Engineer: The target is a phage baseplate plug family protein from Desulfovibrio, possibly one domain of it, and the binder is a nanobody.

Target: MLELPLEATVNQEFLVTLGEQDCTVALYQRGAGMYLDLRVGGVTVCQGAICQPGIGIIQAATDTFEGQLYMLDERSRPDQQQAPQWTGLGTRWRLYWLTPEEVDEVETANFEAALNG

Starting design: QVKLEESGGGSVQAGGSLRLSCAASGHTSSNYLMGWFRQVPGKEREGVARINLDDGKTWYADSVRDRFTISQDNAKNTVYLQMNSLKLEDTAIYYCTLVQSRIIYPEDLEVVWGQGTQVTVSS

Predicted complex (target, then binder):
């Protein structure tokens, strides 16, 4: 998976190429929530998507964006993940792009983990 | 609360066919997998087939590949398992499941199980 470098700031917007996709990412905190906007080329994929730790940010089906975005809490254990705060962006909380193949691996793990639930 | 209603089980001779259905109530189709596990008495449950409700991608266990087909009807929140060329070893209780599809830390994974339906294949 590929890390998207972040600044520790309340609002940021940047260009990044993810695979063959030229993306515009906006990341911003409003109150206790961290939100993401994504455009691929000039096409809006999502606006105001909540960034919950370990949960795929792009939740609507789309033909425009390949892969998935994840915000991960790098400090906490897997079962103790905490919601992102702007002061820890780029250090404690890091944003990753997963390729379609890596998303398939996550789905396989989720299906197999059903046996443990 | 999501509930799963299974149907379509029963008895069939080897070489025959059955179609299982699993309907989800109280659920939207976003960010979930649906599929089947099966359990032979005295053994652990094993995955059979799954479908991603968002993009339609499927997976099959090697033991059922090319004989079983999973499909969905999004308008009814229902998935189907078409089971062709049934063998004695396909005899099991088949459990439908609904699982969150894109959680990196699966210990927080939302999972719903059906009650199970018996499939019996005889010679």
């Amino acid at each position: 998976m590929l890390e998207l470098p972040l600044e520790a700031t309340v609002n940021q917007e940047f260009l990044v190429t993810l695979g063959e996709q030229d993306c515009t990412v906006a990341l911003y905190q409003r109150g206790a929530g961290m939100y993401l906007d994504l455009r691929v080329g000039g096409v809006t994929v999502c606006q105001g998507a909540i960034c919950q730790p370990g949960i795929g940010i792009i939740q609507a089906a789309t033909d425009t964006f390949e892969g998935q975005l994840y915000m991960l809490d790098e400090r906490s254990r897997p079962d103790q993940q905490q919601a992102p705060q702007w002061t820890g962006l780029g250090t404690r909380w890091r944003l990753y792009w997963l390729t379609p193949e890596e998303v398939d691996e996550v789905e396989t793990a989720n299906f197999e983990a059903a046996l443990n639930g | 609360q999501v509930k799963l209603e299974e149907s379509g089980g029963g008895s069939v001779q080897a070489g025959g066919s059955l179609r299982l259905s699993c309907a989800a109530s109280g659920h939207t189709s976003s960010n979930y997998l649906m599929g089947w596990f099966r359990q032979v008495p005295g053994k652990e449950r094993e995955g059979v087939a799954r479908i991603n409700l968002d993009d339609g991608k499927t997976w099959y266990a090697d033991s059922v590949r090319d004989r079983f087909t999973i499909s969905q009807d999004n308008a009814k929140n229902t998935v189907y398992l078409q089971m062709n060329s049934l063998k004695l070893e396909d005899t099991a209780i088949y459990y439908c499941t609904l699982v969150q599809s894109r959680i990196i830390y699966p210990e927080d994974l939302e999972v719903v199980w059906g009650q199970g339906t018996q499939v019996t294949v005889s010679s």

How does it sit?

Analyst: Numbering sequentially along each chain, the binder's framework residues Phe37, Arg45 and Trp113 cover target Phe111, Ala114 and Leu115, on a helix. CDR2 hydrogen-bonds to target Glu107 and Thr108, while CDR3 makes backbone hydrogen bonds with target Gly54 and Gly56. All structures and binding effects here are computed, not measured.

Engineer: With that as the reference, can I103V in CDR3 out-bind it?

Analyst: Yes, the prediction says it can. Valine gives up packing on target Ile55 but keeps the backbone hydrogen bond to target Asn110. An unfavorable pairing of binder Glu107 with target Asp79 also disappears, which may help. This becomes the reference.

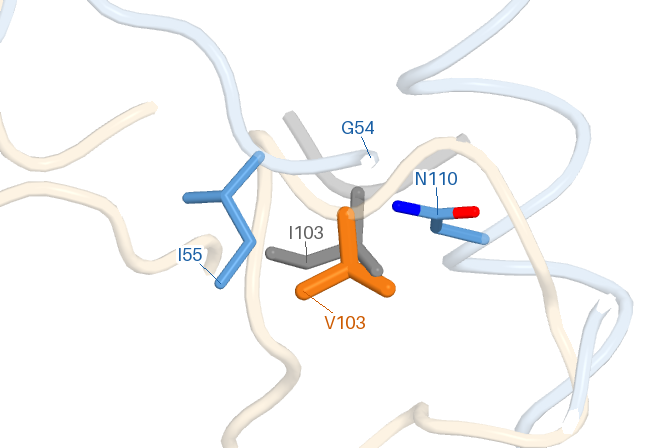
I103V near target Gly54, Ile55 and Asn110, with the old side chain gray, the new one orange and target residues blue. The close-ups each come from a single predicted structure, whose polar contacts are dashed; some don't hold up in repeat predictions, and the text doesn't count them.

Engineer: Is V99L/Y105L, both in CDR3, bad news for binding?

Analyst: Yes, predicted binding suffers. Binder position 99 still meets target Asn110. Binder Tyr105 spans target Gly54, Leu72, Pro78 and Gln81, whereas leucine reaches only Pro78, so losing the broad ring may be the cost.

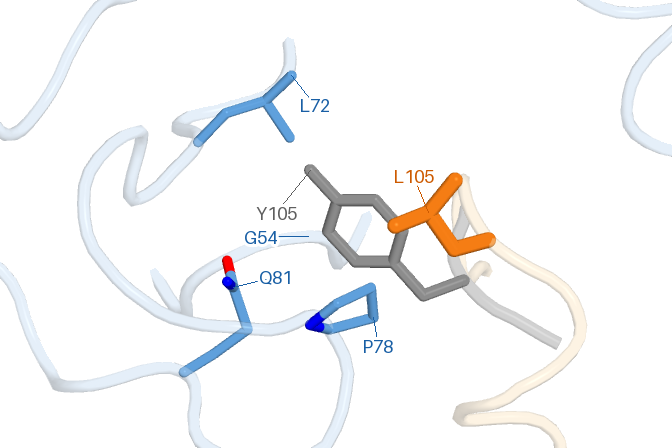
Y105L with target Gly54, Leu72, Pro78 and Gln81.

Engineer: Quick check on D108F in CDR3: gain, loss or wash?

Analyst: A predicted wash. The aspartate grazes target Pro78 and Asp79, and phenylalanine rests against both, plus Gln81. Binder Trp59 leaves target Phe111, perhaps offsetting that. The reference stays.

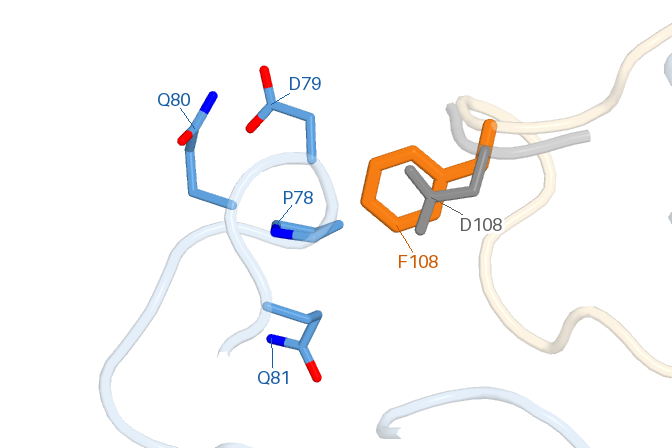
D108F beside target Pro78, Asp79, Gln80 and Gln81.

Engineer: Can V99L alone beat the reference?

Analyst: No, it ties in the prediction and is not kept. Leucine adds target Phe111 to its Asn110 contact, while binder Thr97 loses Phe111. That points to Y105L as the likely liability in the earlier pair.

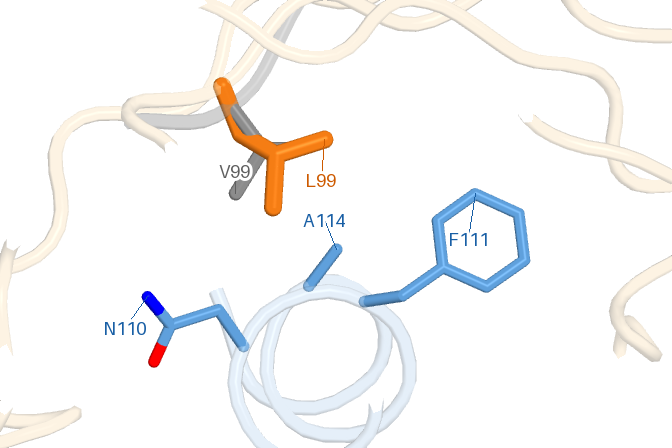
V99L with target Asn110, Phe111 and Ala114.

Engineer: Does G35E/Y105L, in CDR1 and CDR3, hurt binding?

Analyst: Yes, the modelled loss is large. Replacing glycine with glutamate puts a charge against the nonpolar ring of target Phe111, probably a poor match. Binder Leu105 also misses target Leu72, so both substitutions may contribute.

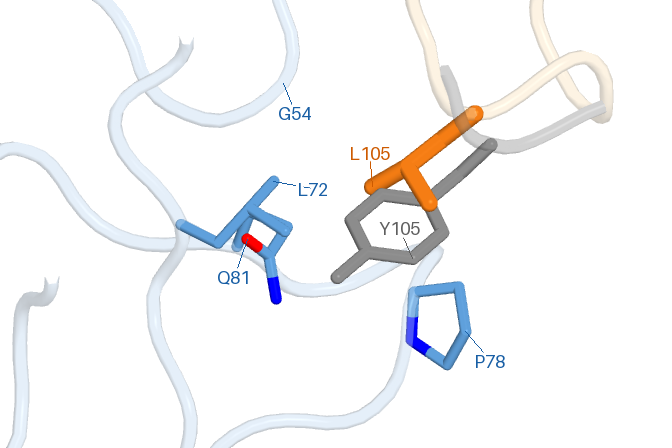
Y105L among target Gly54, Leu72, Pro78 and Gln81.

Engineer: L33Y/D108E, in CDR1 and CDR3: gain, loss or wash?

Analyst: A large predicted loss. Binder Tyr33 adds target Phe111 to leucine's contact with target Glu107, but binder Asn52 loses its hydrogen bond to that glutamate. Binder Glu108 presses against target Pro78 and the like-charged Asp79. Either could be responsible.

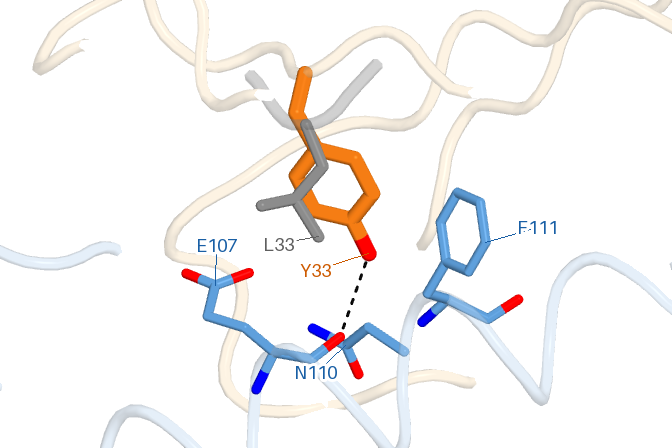
L33Y near target Glu107, Asn110 and Phe111.

Engineer: Can D54T/P106V, in CDR2 and CDR3, outdo the reference?

Analyst: Yes, computed binding improves. Two glancing contacts become firmer: binder Thr54 settles on target Ala60 and Ala61, and binder Val106 on target Ala113. Small uncharged side chains plausibly suit these alanines, though the credit cannot be divided. Both enter the reference.

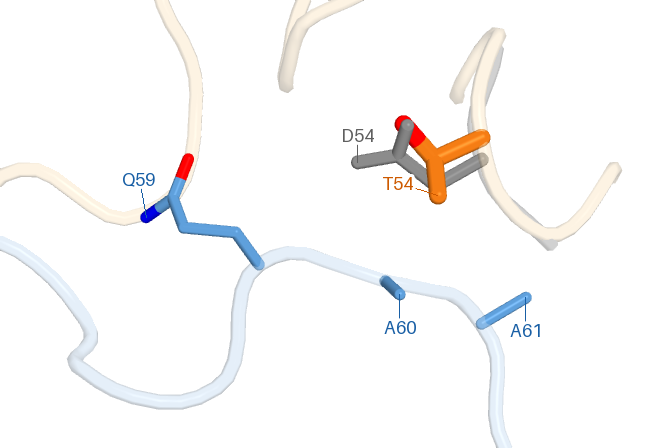
D54T beside target Gln59, Ala60 and Ala61.

Engineer: Is N52R/I104N, in CDR2 and CDR3, bad news?

Analyst: Yes, binding is predicted to weaken. Arginine turns a hydrogen bond to target Glu107 into salt bridges with it and target Asp104. But binder Ile104 has a backbone bond to target Gly54 and lies against target Tyr70, Leu72 and Val106, while asparagine only brushes Leu72. Losing that hydrophobic anchor may outweigh the bridges.

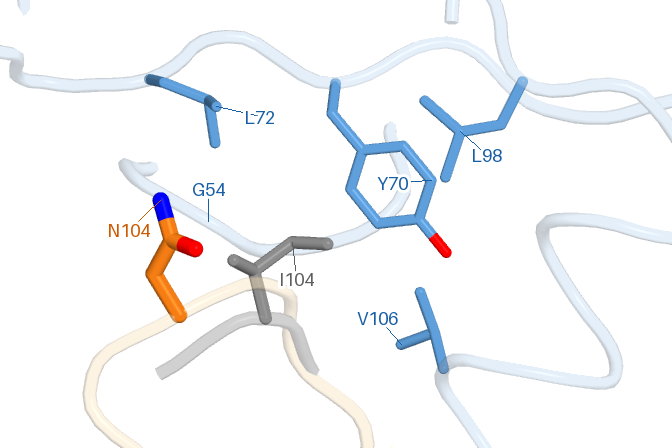
I104N with target Gly54, Tyr70, Leu72, Leu98 and Val106.

Engineer: And S101K in CDR3: gain, loss or wash?

Analyst: A loss, and a large one in the model. Serine makes little contact, whereas lysine forms a salt bridge with target Glu107. However, binder Lys57 loses its bridge to target Asp104, and binder Arg102 its backbone bond to target Gly56. The new pairing seems to come at the expense of existing ones.

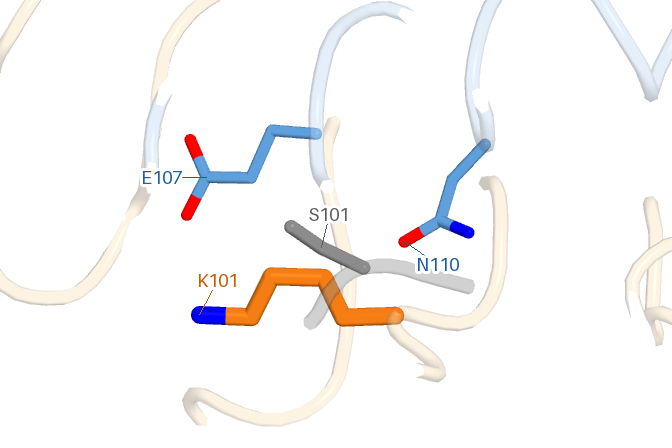
S101K near target Glu107 and Asn110.

Engineer: Can L33Q/L109F, in CDR1 and CDR3, out-bind the reference?

Analyst: No, it is predicted to fall short. Binder Gln33 trades leucine's packing on target Glu107 for a hydrogen bond to its backbone, and binder Phe109 extends from target Asn110 to Ala113. Binder Ile104 and Tyr105 both lose packing on target Gly54, which may matter more.

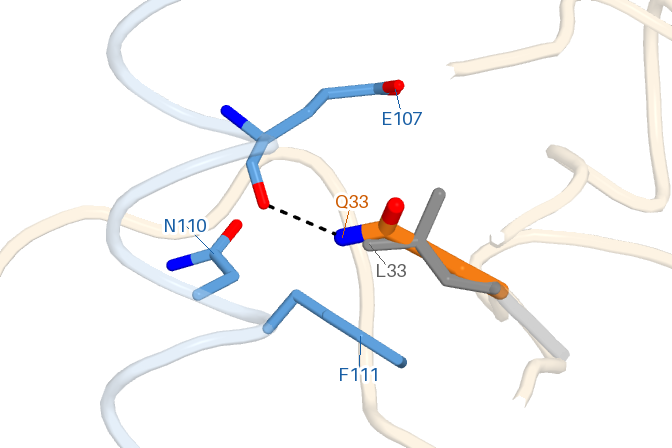
L33Q with target Glu107, Asn110 and Phe111.

Engineer: Does T54D/Y105F, in CDR2 and CDR3, cost anything?

Analyst: No, the prediction is neutral, and the reference stands. Binder Asp54 loosens the contact with target Ala60 and Ala61, while binder Phe105 keeps all of tyrosine's partners. The ring seems to matter more than its hydroxyl.

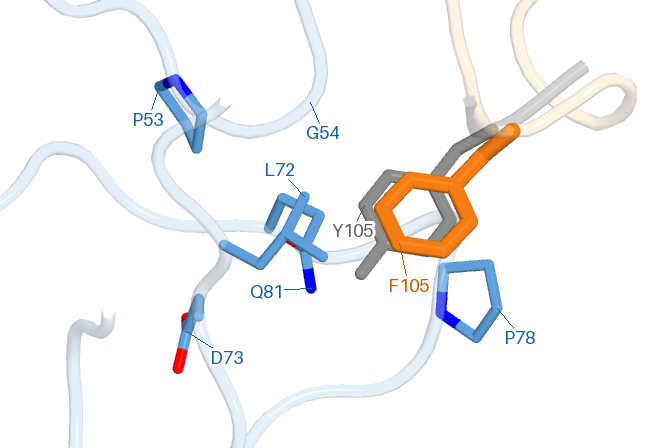
Y105F among target Pro53, Gly54, Leu72, Asp73, Pro78 and Gln81.

Engineer: Q100F/V106P, both in CDR3: gain, loss or wash?

Analyst: A large computed loss. Binder Gln100 skims target Asn110, and phenylalanine finds no stable partner. Proline withdraws from target Ala113, and binder Lys57 loses its bridge to target Asp104. These changes do not fully explain so big a drop.

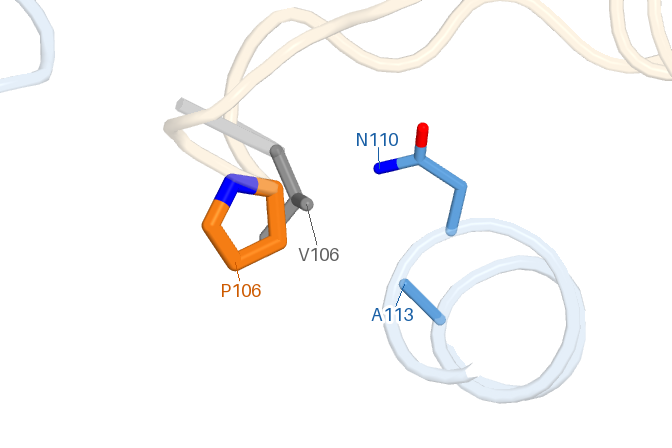
V106P near target Asn110 and Ala113.

Engineer: Can G35T in CDR1 beat the reference?

Analyst: No, its predicted binding is weaker. Threonine reaches target Phe111, but binder Thr97 loses that ring and binder Trp113 loses target Ala114. Taken with the glutamate variant, this suggests glycine leaves room the helix needs.

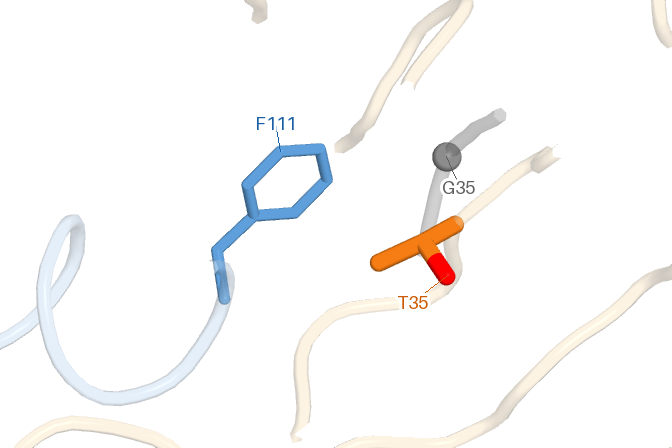
G35T beside target Phe111.

Engineer: Is T54D/V103Y, in CDR2 and CDR3, bad for binding?

Analyst: Yes, modelled binding drops. Binder Asp54 again loosens its hold. Binder Tyr103 adds contacts with target Gly54 and Ile55 and a hydrogen bond to the backbone of target Pro78, but binder Tyr105 loses Gly54 and binder Glu107 loses Pro78. Since T54D appears in a tie, crowding by the new ring is the likelier cause.

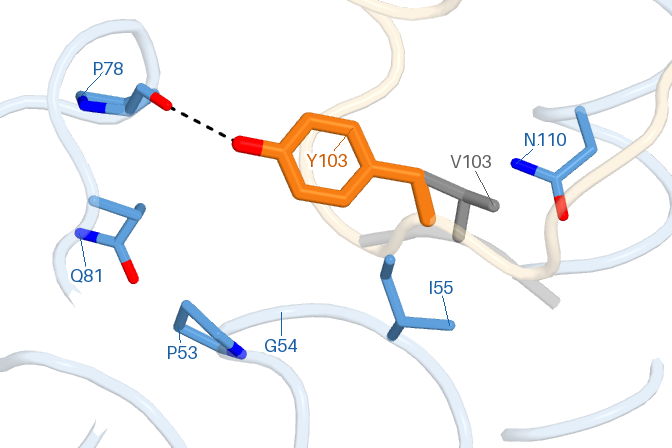
V103Y with target Pro53, Gly54, Ile55, Pro78, Gln81 and Asn110.

Engineer: V99L/S101D, both in CDR3: gain, loss or wash?

Analyst: A predicted gain. Binder Leu99 stays on target Asn110, while Asp101 meets target Ile55, which serine does not. Binder Tyr32 now leans on target Glu107 and Asn110, hydrogen-bonding to the latter. V99L alone ties on an earlier reference, so aspartate may drive this by repositioning its neighbors. Both are carried forward.

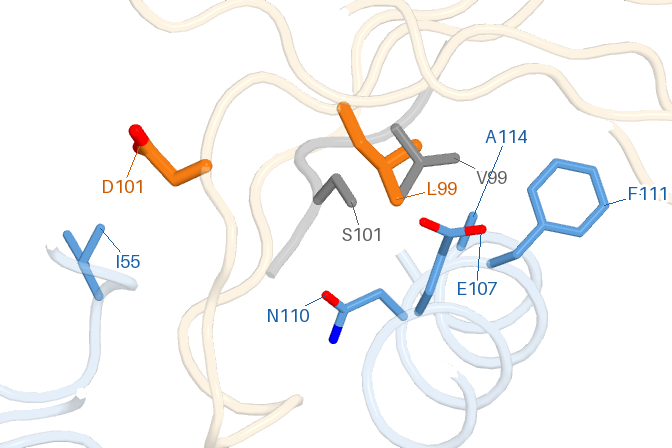
V99L/S101D near target Ile55, Glu107, Asn110, Phe111 and Ala114.

Engineer: Can N52K/Y105I, in CDR2 and CDR3, out-bind that reference?

Analyst: No, it falls far short in the prediction. Lysine replaces the hydrogen bond to target Glu107 with a salt bridge, but isoleucine abandons target Pro78 and Gln81 for Asn110. Binder Tyr32 loses its new contacts too, suggesting a wider disturbance.

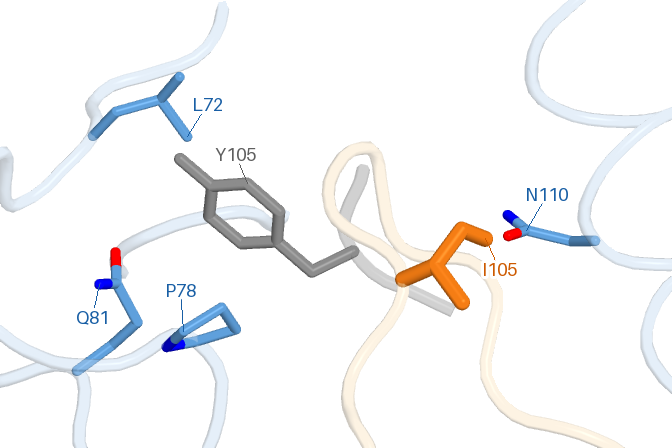
Y105I with target Leu72, Pro78, Gln81 and Asn110.

Engineer: Is L99F/I104R, both in CDR3, bad news?

Analyst: Yes, predicted binding suffers badly. Binder Phe99 adds target Phe111 and Ala114. Binder Arg104 bridges to target Glu74 but gives up the backbone bond to target Gly54 and packing on target Tyr70 and Leu98. Binder Tyr32 also disengages. A charge probably cannot replace that hydrophobic fit, though neither substitution is isolated.

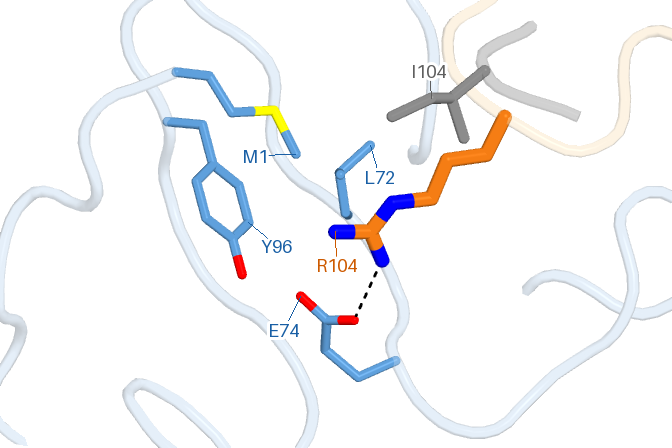
I104R near target Met1, Leu72, Glu74 and Tyr96, with the old binder laid onto the new pose.

Engineer: V106P alone, in CDR3: gain, loss or wash?

Analyst: A computed wash, so valine stays. It rests on target Ala109 and Ala113, while proline only grazes target Asn110 and Ala113. That packing looks dispensable here, which casts suspicion on Q100F in the earlier pair, although the reference differs.

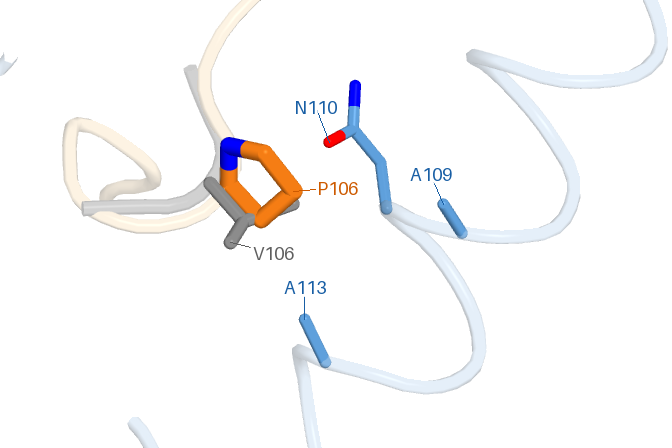
V106P beside target Ala109, Asn110 and Ala113.

Engineer: Which design comes out best?

Analyst: The one carrying D54T/V99L/S101D/I103V/P106V. It is predicted to bind far better than the start, with a confidently modelled interface.

Final design: QVKLEESGGGSVQAGGSLRLSCAASGHTSSNYLMGWFRQVPGKEREGVARINLTDGKTWYADSVRDRFTISQDNAKNTVYLQMNSLKLEDTAIYYCTLLQDRVIYVEDLEVVWGQGTQVTVSS

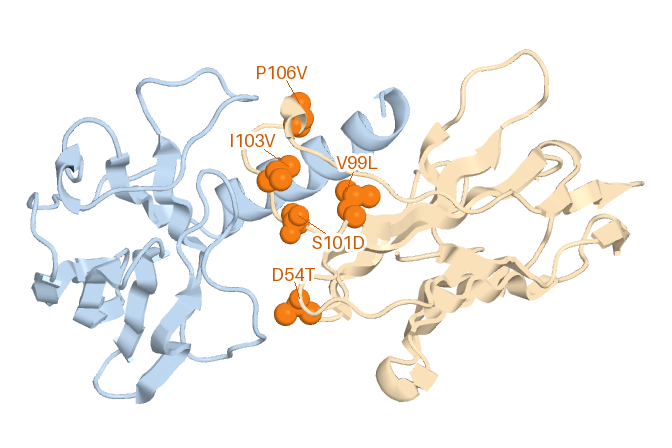
The whole final complex, with the target pale blue, the binder pale orange and side chains that differ from the start as orange spheres.

Engineer: So what does this target want from a binder?

Analyst: The predictions favor cover for target Phe111, Ala114 and Leu115 from binder Phe37, Arg45, Trp59 and Trp113, with glycine at 35 leaving room. Target Glu107 is served by binder Arg50, Asn52 and Lys57, and target Asn110 by binder Tyr32.

In the binder's CDR3, they favor backbone bonds from positions 102 to 104, compact valine at 103, hydrophobic isoleucine at 104 against the target's strands, and an aromatic ring at 105 on target Pro78 and Gln81. Aspartate at 101 does well alongside leucine at 99, while 54 and 106 appear more forgiving.

They disfavor lysine at binder position 101, bulk at 35 or 103 and, less certainly, polar residues at 104, aliphatic ones at 105 and phenylalanine at 100. Avoid adding salt bridges at the expense of the existing fit, since each such design is predicted to bind less well.